Tuning a minibinder against a plant mTERF family protein

The binder covers a largely helical surface of a putative mTERF family transcription regulator from Rosoideae. This surface has an aromatic and aliphatic center, with acidic side chains and an arginine around its rim. Two helices of the 65-residue minibinder lie across it. The structures here are all models, so every effect on binding is a prediction, not a measurement.

Target sequence: MEFDPSSATFMKALYVISVTDTLKWEQKMKFYSKWGWTEDDVLLAFRRSPLFMSFSEKIISSKMDFYVNTMGCQPSDVVGCPDVLTYSLEKRIIPRCSVIRLLQLEGLIAKEDVSILTILQKSEKWFLERFVIKYQEQVPELLTSYKEKISLAKIGLGLDERGGVKQV

Starting binder sequence: MSSSESSSSDSVLFRFAFKFLRRAEEALERARRSGSSRRSREAREDAPFYVIVALFFLLKAARSR

The predicted pose of the binder on its target:
């Protein structure tokens, strides 16, 4: 039997199991069922990217609400790529989704050609080249506006770290 | 209600462990039948993850008793 207990995914799974009280597992199952996830869906997402299970329900709710109610994703789409629940709402999710939404409103990209969840998983360099720099001539303020959103989020994040409940 | 809730919480960890053990068995059976596909190789590599993590769920449940 071949396995690598030092793999990042395996180590993250053990961490989540070690820090999550038994009663919280039942609470998390009830929480995700409100978004339509079955128990099998939760276990599949956990296998793919365990760390989201260590985040508070409040933090996950804000991200799921944004994906589903603001960006029109299906809750089941997130089961396939749970890493998107671990990204910063202010530094990554909102800035990138704002660029995509603007480009769609300007008619520069088609809604069918772009998966928000796929785009969020790409590197910053890839995103800048494919969506920000590529469309600078059509939307001249795009790069500056994008970088300004991230800078403002860094200032707000510092306040959260000093005053809020920390998550992994 | 609290007694029922405590039993339900332990039951969740056992359910997770057994679901992972079943996924390990399915992965090994799929790998045995196919052998060459990329999806089959990935399933075979997943089986140890499912087994070890299932054991950690069982250990956590046992320690809370």
């Amino acid at each position: 039997m071949e396995f690598d207990p030092s793999s990042a995914t395996f180590m993250k799974a053990l961490y989540v199991i070690s820090v999550t009280d038994t009663l919280k597992w039942e609470q998390k199952m009830k929480f995700y069922s409100k978004w339509g996830w079955t128990e099998d869906d939760v276990l599949l997402a956990f296998r793919r990217s365990p760390l989201f299970m260590s985040f508070s329900e409040k933090i996950i709710s804000s991200k799921m609400d944004f994906y589903v109610n603001t960006m029109g994703c299906q809750p089941s789409d997130v089961v396939g790529c749970p890493d998107v629940l671990t990204y910063s709402l202010e530094k990554r999710i909102i800035p990138r989704c704002s660029v995509i939404r603007l480009l769609q409103l300007e008619g520069l990209i088609a809604k069918e050609d772009v998966s928000i969840l796929t785009i969020l998983q790409k590197s910053e360099k890839w995103f800048l080249e494919r969506f920000v720099i590529k469309y600078q001539e059509q939307v001249p303020e795009l790069l500056t506006s994008y970088k300004e959103k991230i800078s403002l989020a860094k200032i707000g994040l510092g306040l959260d770290e000093r005053g809020g409940v920390k998550q992994v | 209600m609290s007694s029922s809730e405590s039993s339900s919480s332990d039951s969740v960890l056992f359910r997770f462990a057994f679901k992972f053990l079943r996924r390990a068995e399915e992965a090994l059976e799929r790998a045995r039948r196919s052998g060459s596909s990329r999806r089959s190789r990935e399933a075979r590599e997943d089986a140890p993850f499912y087994v070890i993590v299932a054991l950690f769920f069982l250990l956590k449940a046992a320690r809370s008793r």

At the outset, the binder's first helix lies along target residues T22 to F46, while its second reaches target F3, the stretch from T9 to D21, F46 and R47. Each design is made from, and compared with, the best one so far, called the reference.

The first design changes S to T at position 8, Y to L at position 50 and S to T at position 64, and is a poorer predicted binder. The serines only grazed the target, whereas Y50 rested against target R47. Losing that ring may matter, but the variant cannot be placed reliably, and no single mutation can be blamed.

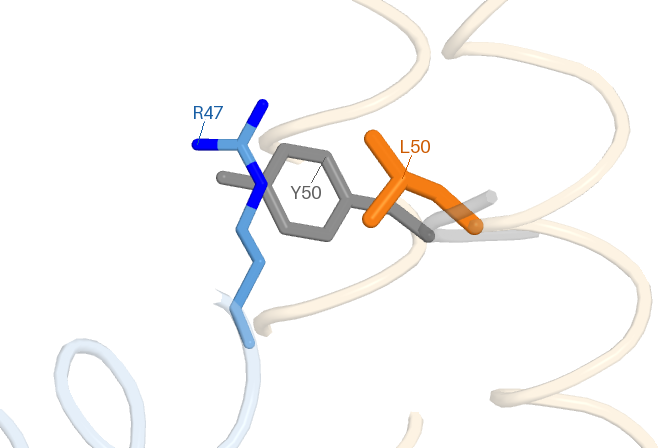
Y to L at position 50 beside target R47, with the old side chain gray, the new one orange and target residues blue. The close-ups each come from a single predicted structure, whose polar contacts are dashed; some don't hold up in repeat predictions, and the text doesn't count them.

Changing V to I at position 12, in the first helix, gives a better predicted binder. Both side chains lean on target E26, and the extra carbon may fill the space more snugly. Elsewhere, binder F56 gains target I17, while binder K60 loses target T20 and D21. This design becomes the reference.

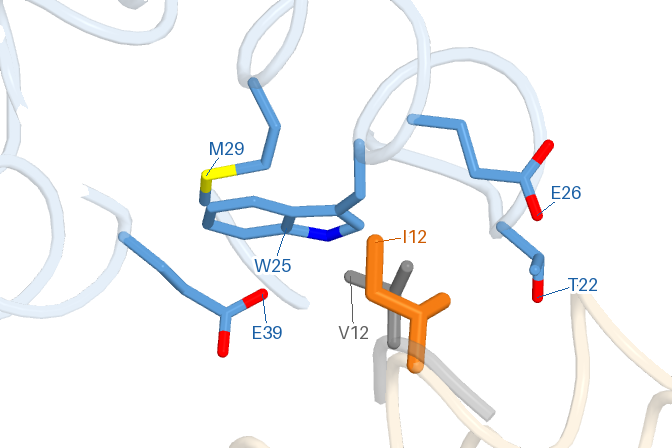
V to I at position 12, with target T22, W25, E26, M29 and E39.

With P to A at position 48, Y to F at position 50 and F to E at position 57, the design is a poorer predicted binder. The first two keep their partners, target F3 and R47. E57 hydrogen bonds to target T22 but gives up the phenylalanine's contacts with I17, W25 and F46. A charge in this greasy pocket is the likeliest cause, though it is not tested alone.

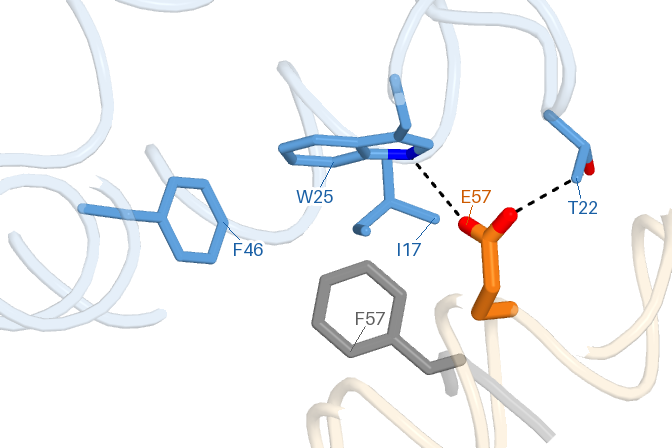
F to E at position 57, with target I17, T22, W25 and F46.

A poorer predicted binder results from K to Q at position 60, late in the second helix. The lysine hydrogen bonds to the backbone of target I17 and S18. Glutamine holds only I17, and binder F57 slips off target F46. A long, positive side chain probably suits the carbonyls at this target helix end better.

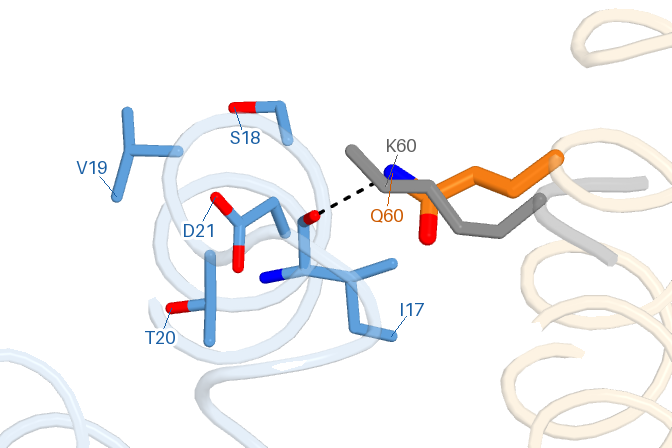
K to Q at position 60, with target I17, S18, V19, T20 and D21.

Pairing S to R at position 6 with I to G at position 52 yields a better predicted binder. Position 6 has no lasting partner either way. I52 touched target F3, whereas glycine just brushes F10. Meanwhile, binder I12 gains target T22 and L23, and binder R15 forms a salt bridge with target E26. Less bulk may let the helices settle, or the added charge may help. Both mutations enter the reference.

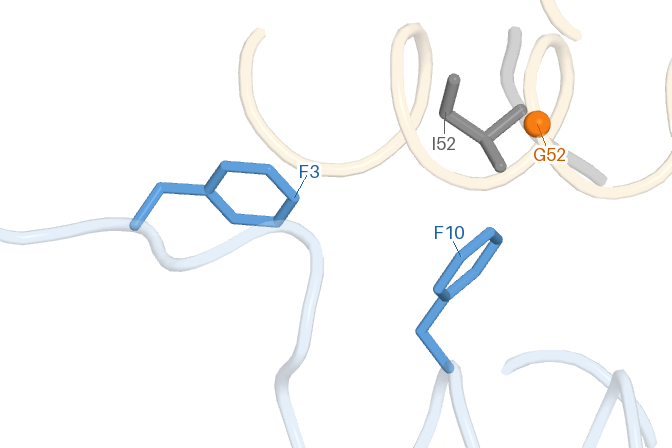
I to G at position 52, with target F3 and F10.

F to E at position 16 makes a far poorer predicted binder. This first-helix ring sat against target W25, E26 and M29, and the variant has no dependable docking position. Glutamate presumably fares badly because it puts a negative charge against nonpolar side chains and next to another acid.

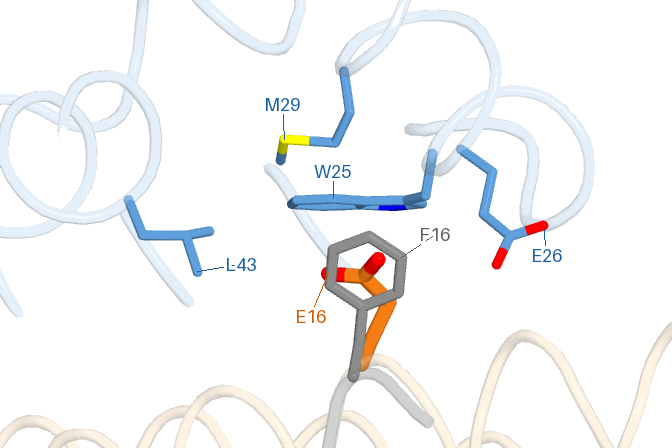
F to E at position 16, overlaid on the reference pose, with target W25, E26, M29 and L43.

Combining F to E at position 16 with F to M at position 49 also gives a far poorer predicted binder. F49 had nestled among target T9, F10, A13 and R47, and the new placement is uncertain. Since E16 alone does comparable damage, this says little about methionine at 49.

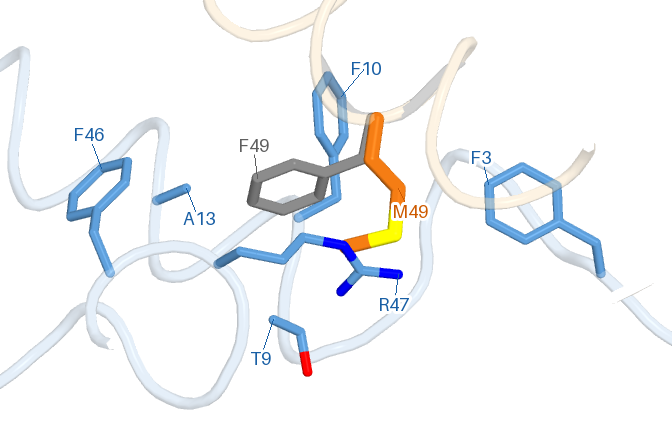
F to M at position 49, overlaid on the reference pose, with target F3, T9, F10, A13, F46 and R47.

The design with F to R at position 49 and Y to F at position 50 is a far poorer predicted binder. Both original rings touched target R47, and the model finds no convincing arrangement for the variant. Arginine at 49 is the stronger suspect, bringing a positive charge into a mostly nonpolar site beside that target arginine.

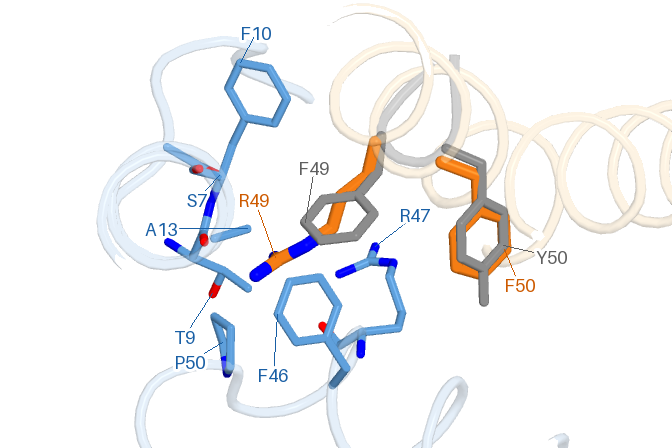
F to R at position 49 and Y to F at position 50, overlaid on the reference pose, with target F10, A13, R47 and their neighbors.

F to L at position 16 leaves a comparable predicted binder. Leucine keeps target W25 but no longer reaches E26 or M29, while binder F49 picks up target F46. Set beside the glutamate result, this suggests that nonpolar contact with W25 matters more than an aromatic ring. The reference keeps F16.

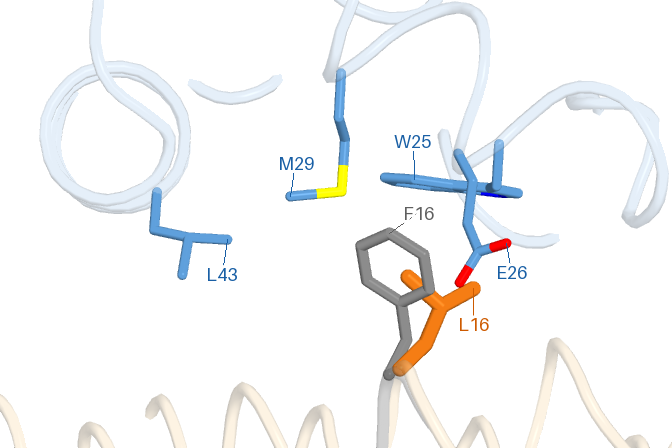
F to L at position 16, with target W25, E26, M29 and L43.

Taken together, D to S at position 46, G to E at position 52 and F to I at position 56 give a poorer predicted binder. S46 trades a salt bridge with target R47 for a hydrogen bond and close contact. E52 lies against target F10, and I56 adds F10 to the old partners L14 and I17. The weaker charge pairing, or an acid on a nonpolar patch, may outweigh the new contacts.

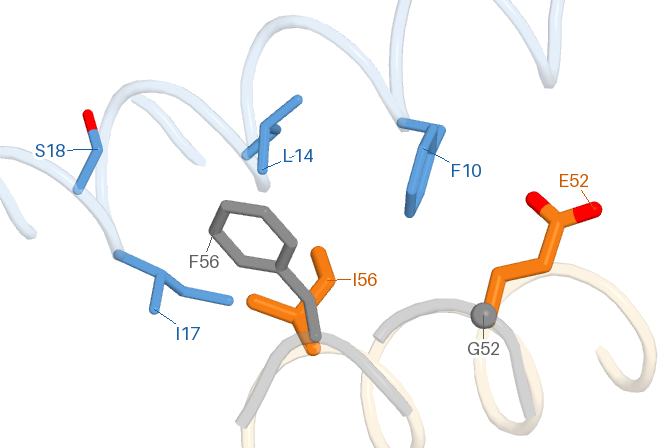
F to I at position 56 and G to E at position 52, with target F10, L14, I17 and S18.

S to W at position 8 plus R to E at position 23 produces a far poorer predicted binder, which cannot be docked with certainty. S8 had no regular partner, but R23 formed a salt bridge with target D40 and lay against L43. Reversing its charge plausibly turns attraction into repulsion, although the bulky tryptophan may contribute.

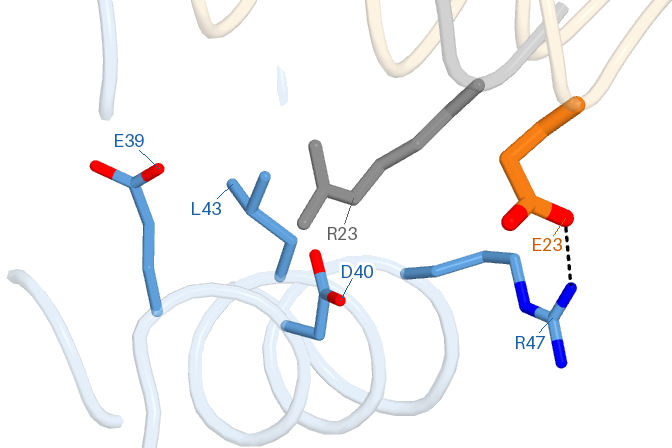
R to E at position 23, with target E39, D40, L43 and R47.

A better predicted binder comes from E to R at position 26 of the first helix. The glutamate made no persistent contact, while the arginine forms a salt bridge with target D40. Replacing an acid with a base at this acidic rim likely explains the gain, even though binder E45 now approaches the like-charged target D4. R26 joins the reference.

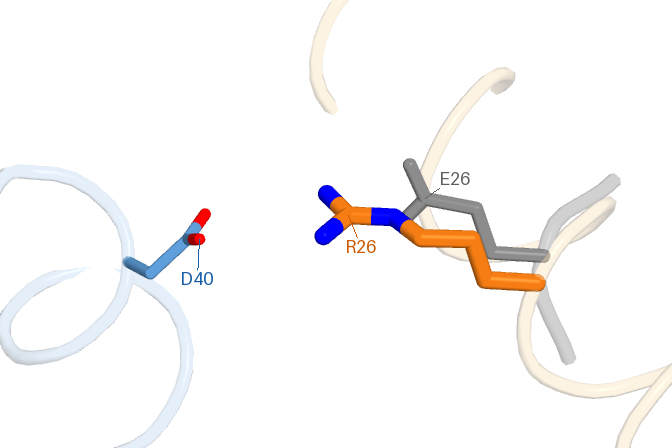
E to R at binder position 26, with target D40.

Introducing S to R at position 8, D to R at position 10 and S to R at position 36 gives a better predicted binder. R8 rests on target L23, which the serine only skimmed, and binder E45 no longer crowds target D4. Position 10 and loop position 36 stay clear of the target, so any benefit there may be longer-range attraction to its acids. All three are carried forward, with their separate effects unknown.

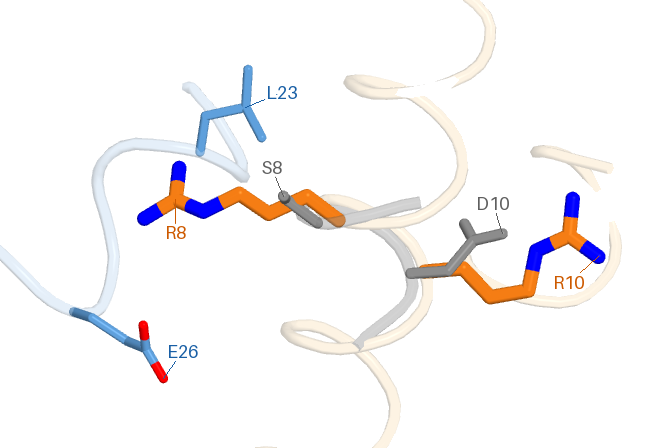
S to R at position 8 and D to R at position 10, with target L23 and E26.

With S to R at position 7, F to L at position 16 and L to A at position 55, the design is an equivalent predicted binder. Positions 7 and 55 do not engage the target before or after. L16 again retains only target W25, perhaps offset by binder F49 and V53 reaching target F46. The extra arginine brings no evident gain in this combination, and the reference stands.

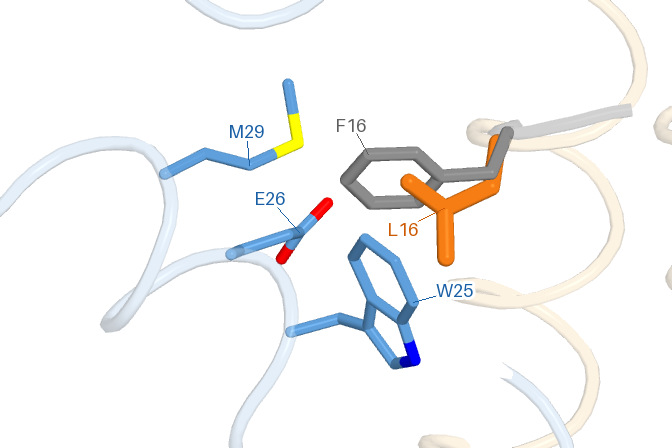
F to L at position 16, with target W25, E26 and M29.

F to L at position 16, F to G at position 18 and Y to F at position 50 make a similar predicted binder, leaving the reference unchanged. L16 holds target W25, and position 18 remains off the interface. F50 keeps target R47 and adds L43, so the tyrosine hydroxyl seems dispensable. That strengthens the suspicion on E57 and R49 in the earlier designs containing F50.

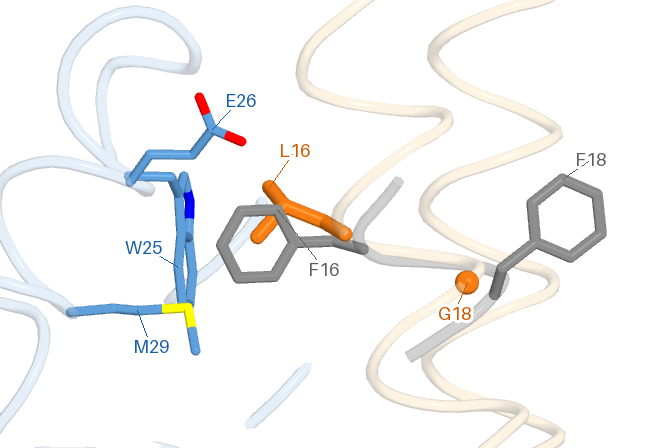
F to L at position 16 and F to G at position 18, with target W25, E26 and M29.

Changing E to D at position 45, Y to D at position 50 and V to F at position 53 creates a far poorer predicted binder. D45 loses a faint contact with target R47, while D50 replaces ring contact with a salt bridge to it. F53 extends beyond target F10 to A13 and R47. The binder shifts, and its E5 and R8 leave target L23. The bulk at 53 or the missing ring at 50 may be responsible.

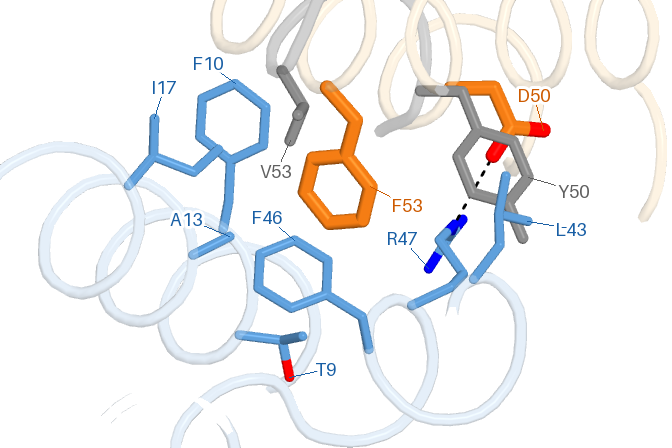
V to F at position 53 and Y to D at position 50, with target F10, A13, R47 and their neighbors.

F to M at position 16, E to N at position 45 and V to N at position 53 give a far poorer predicted binder with no trustworthy placement. F16 had covered target W25, E26 and M29, E45 had grazed R47, and V53 had rested on F10. As position 16 accepts leucine, the polar asparagine facing F10 is the more plausible cause, though this is unproven.

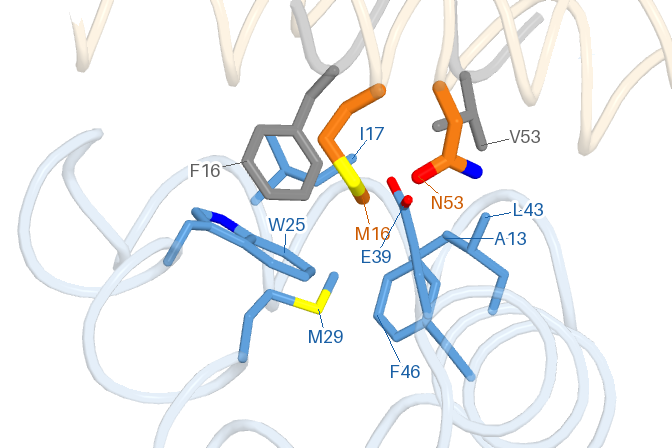
F to M at position 16 and V to N at position 53, with target A13, I17, W25, M29 and their neighbors.

The best design overall is the reference that gained arginines at positions 8, 10 and 36 on top of R6, I12, R26 and G52. It is a far better predicted binder than the start, and its interface is modeled with confidence.

Final binder sequence: MSSSERSRSRSILFRFAFKFLRRAERALERARRSGRSRRSREAREDAPFYVGVALFFLLKAARSR

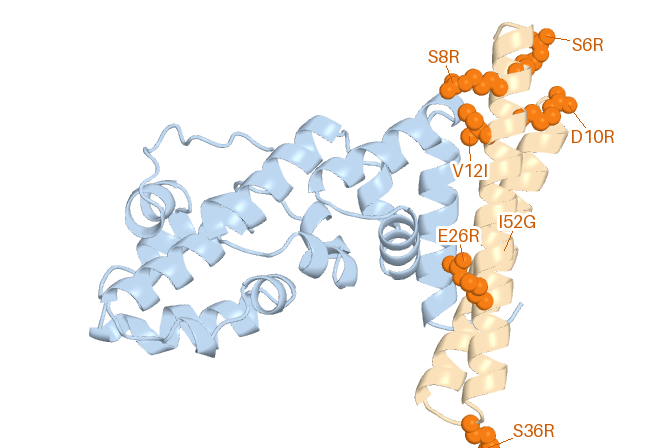
The final complex, with the target pale blue, the binder pale orange and side chains that differ from the start as orange spheres.

For this target, the predictions favor a nonpolar center. That means binder I12 against target T22 and L23, phenylalanine or leucine at 16 against W25, and a ring at 50 against R47. The best design also retains F20 against target L43 and F46, F49 and a compact V53 against F10, and F56 and F57 around I17, with glycine at 52.

At the rim, the predictions favor complementary charge: binder R15, K19, R23 and R26 facing target E26, E39 and D40, binder D46 facing target R47, and binder K60 at the backbone of target I17. They argue most clearly against glutamate at 16 and glutamine at 60. On the evidence of combined mutations, they also discourage a charge at 49 or 57, an acid at 23 or 52, loss of the ring at 50, and a bulky or polar residue at 53.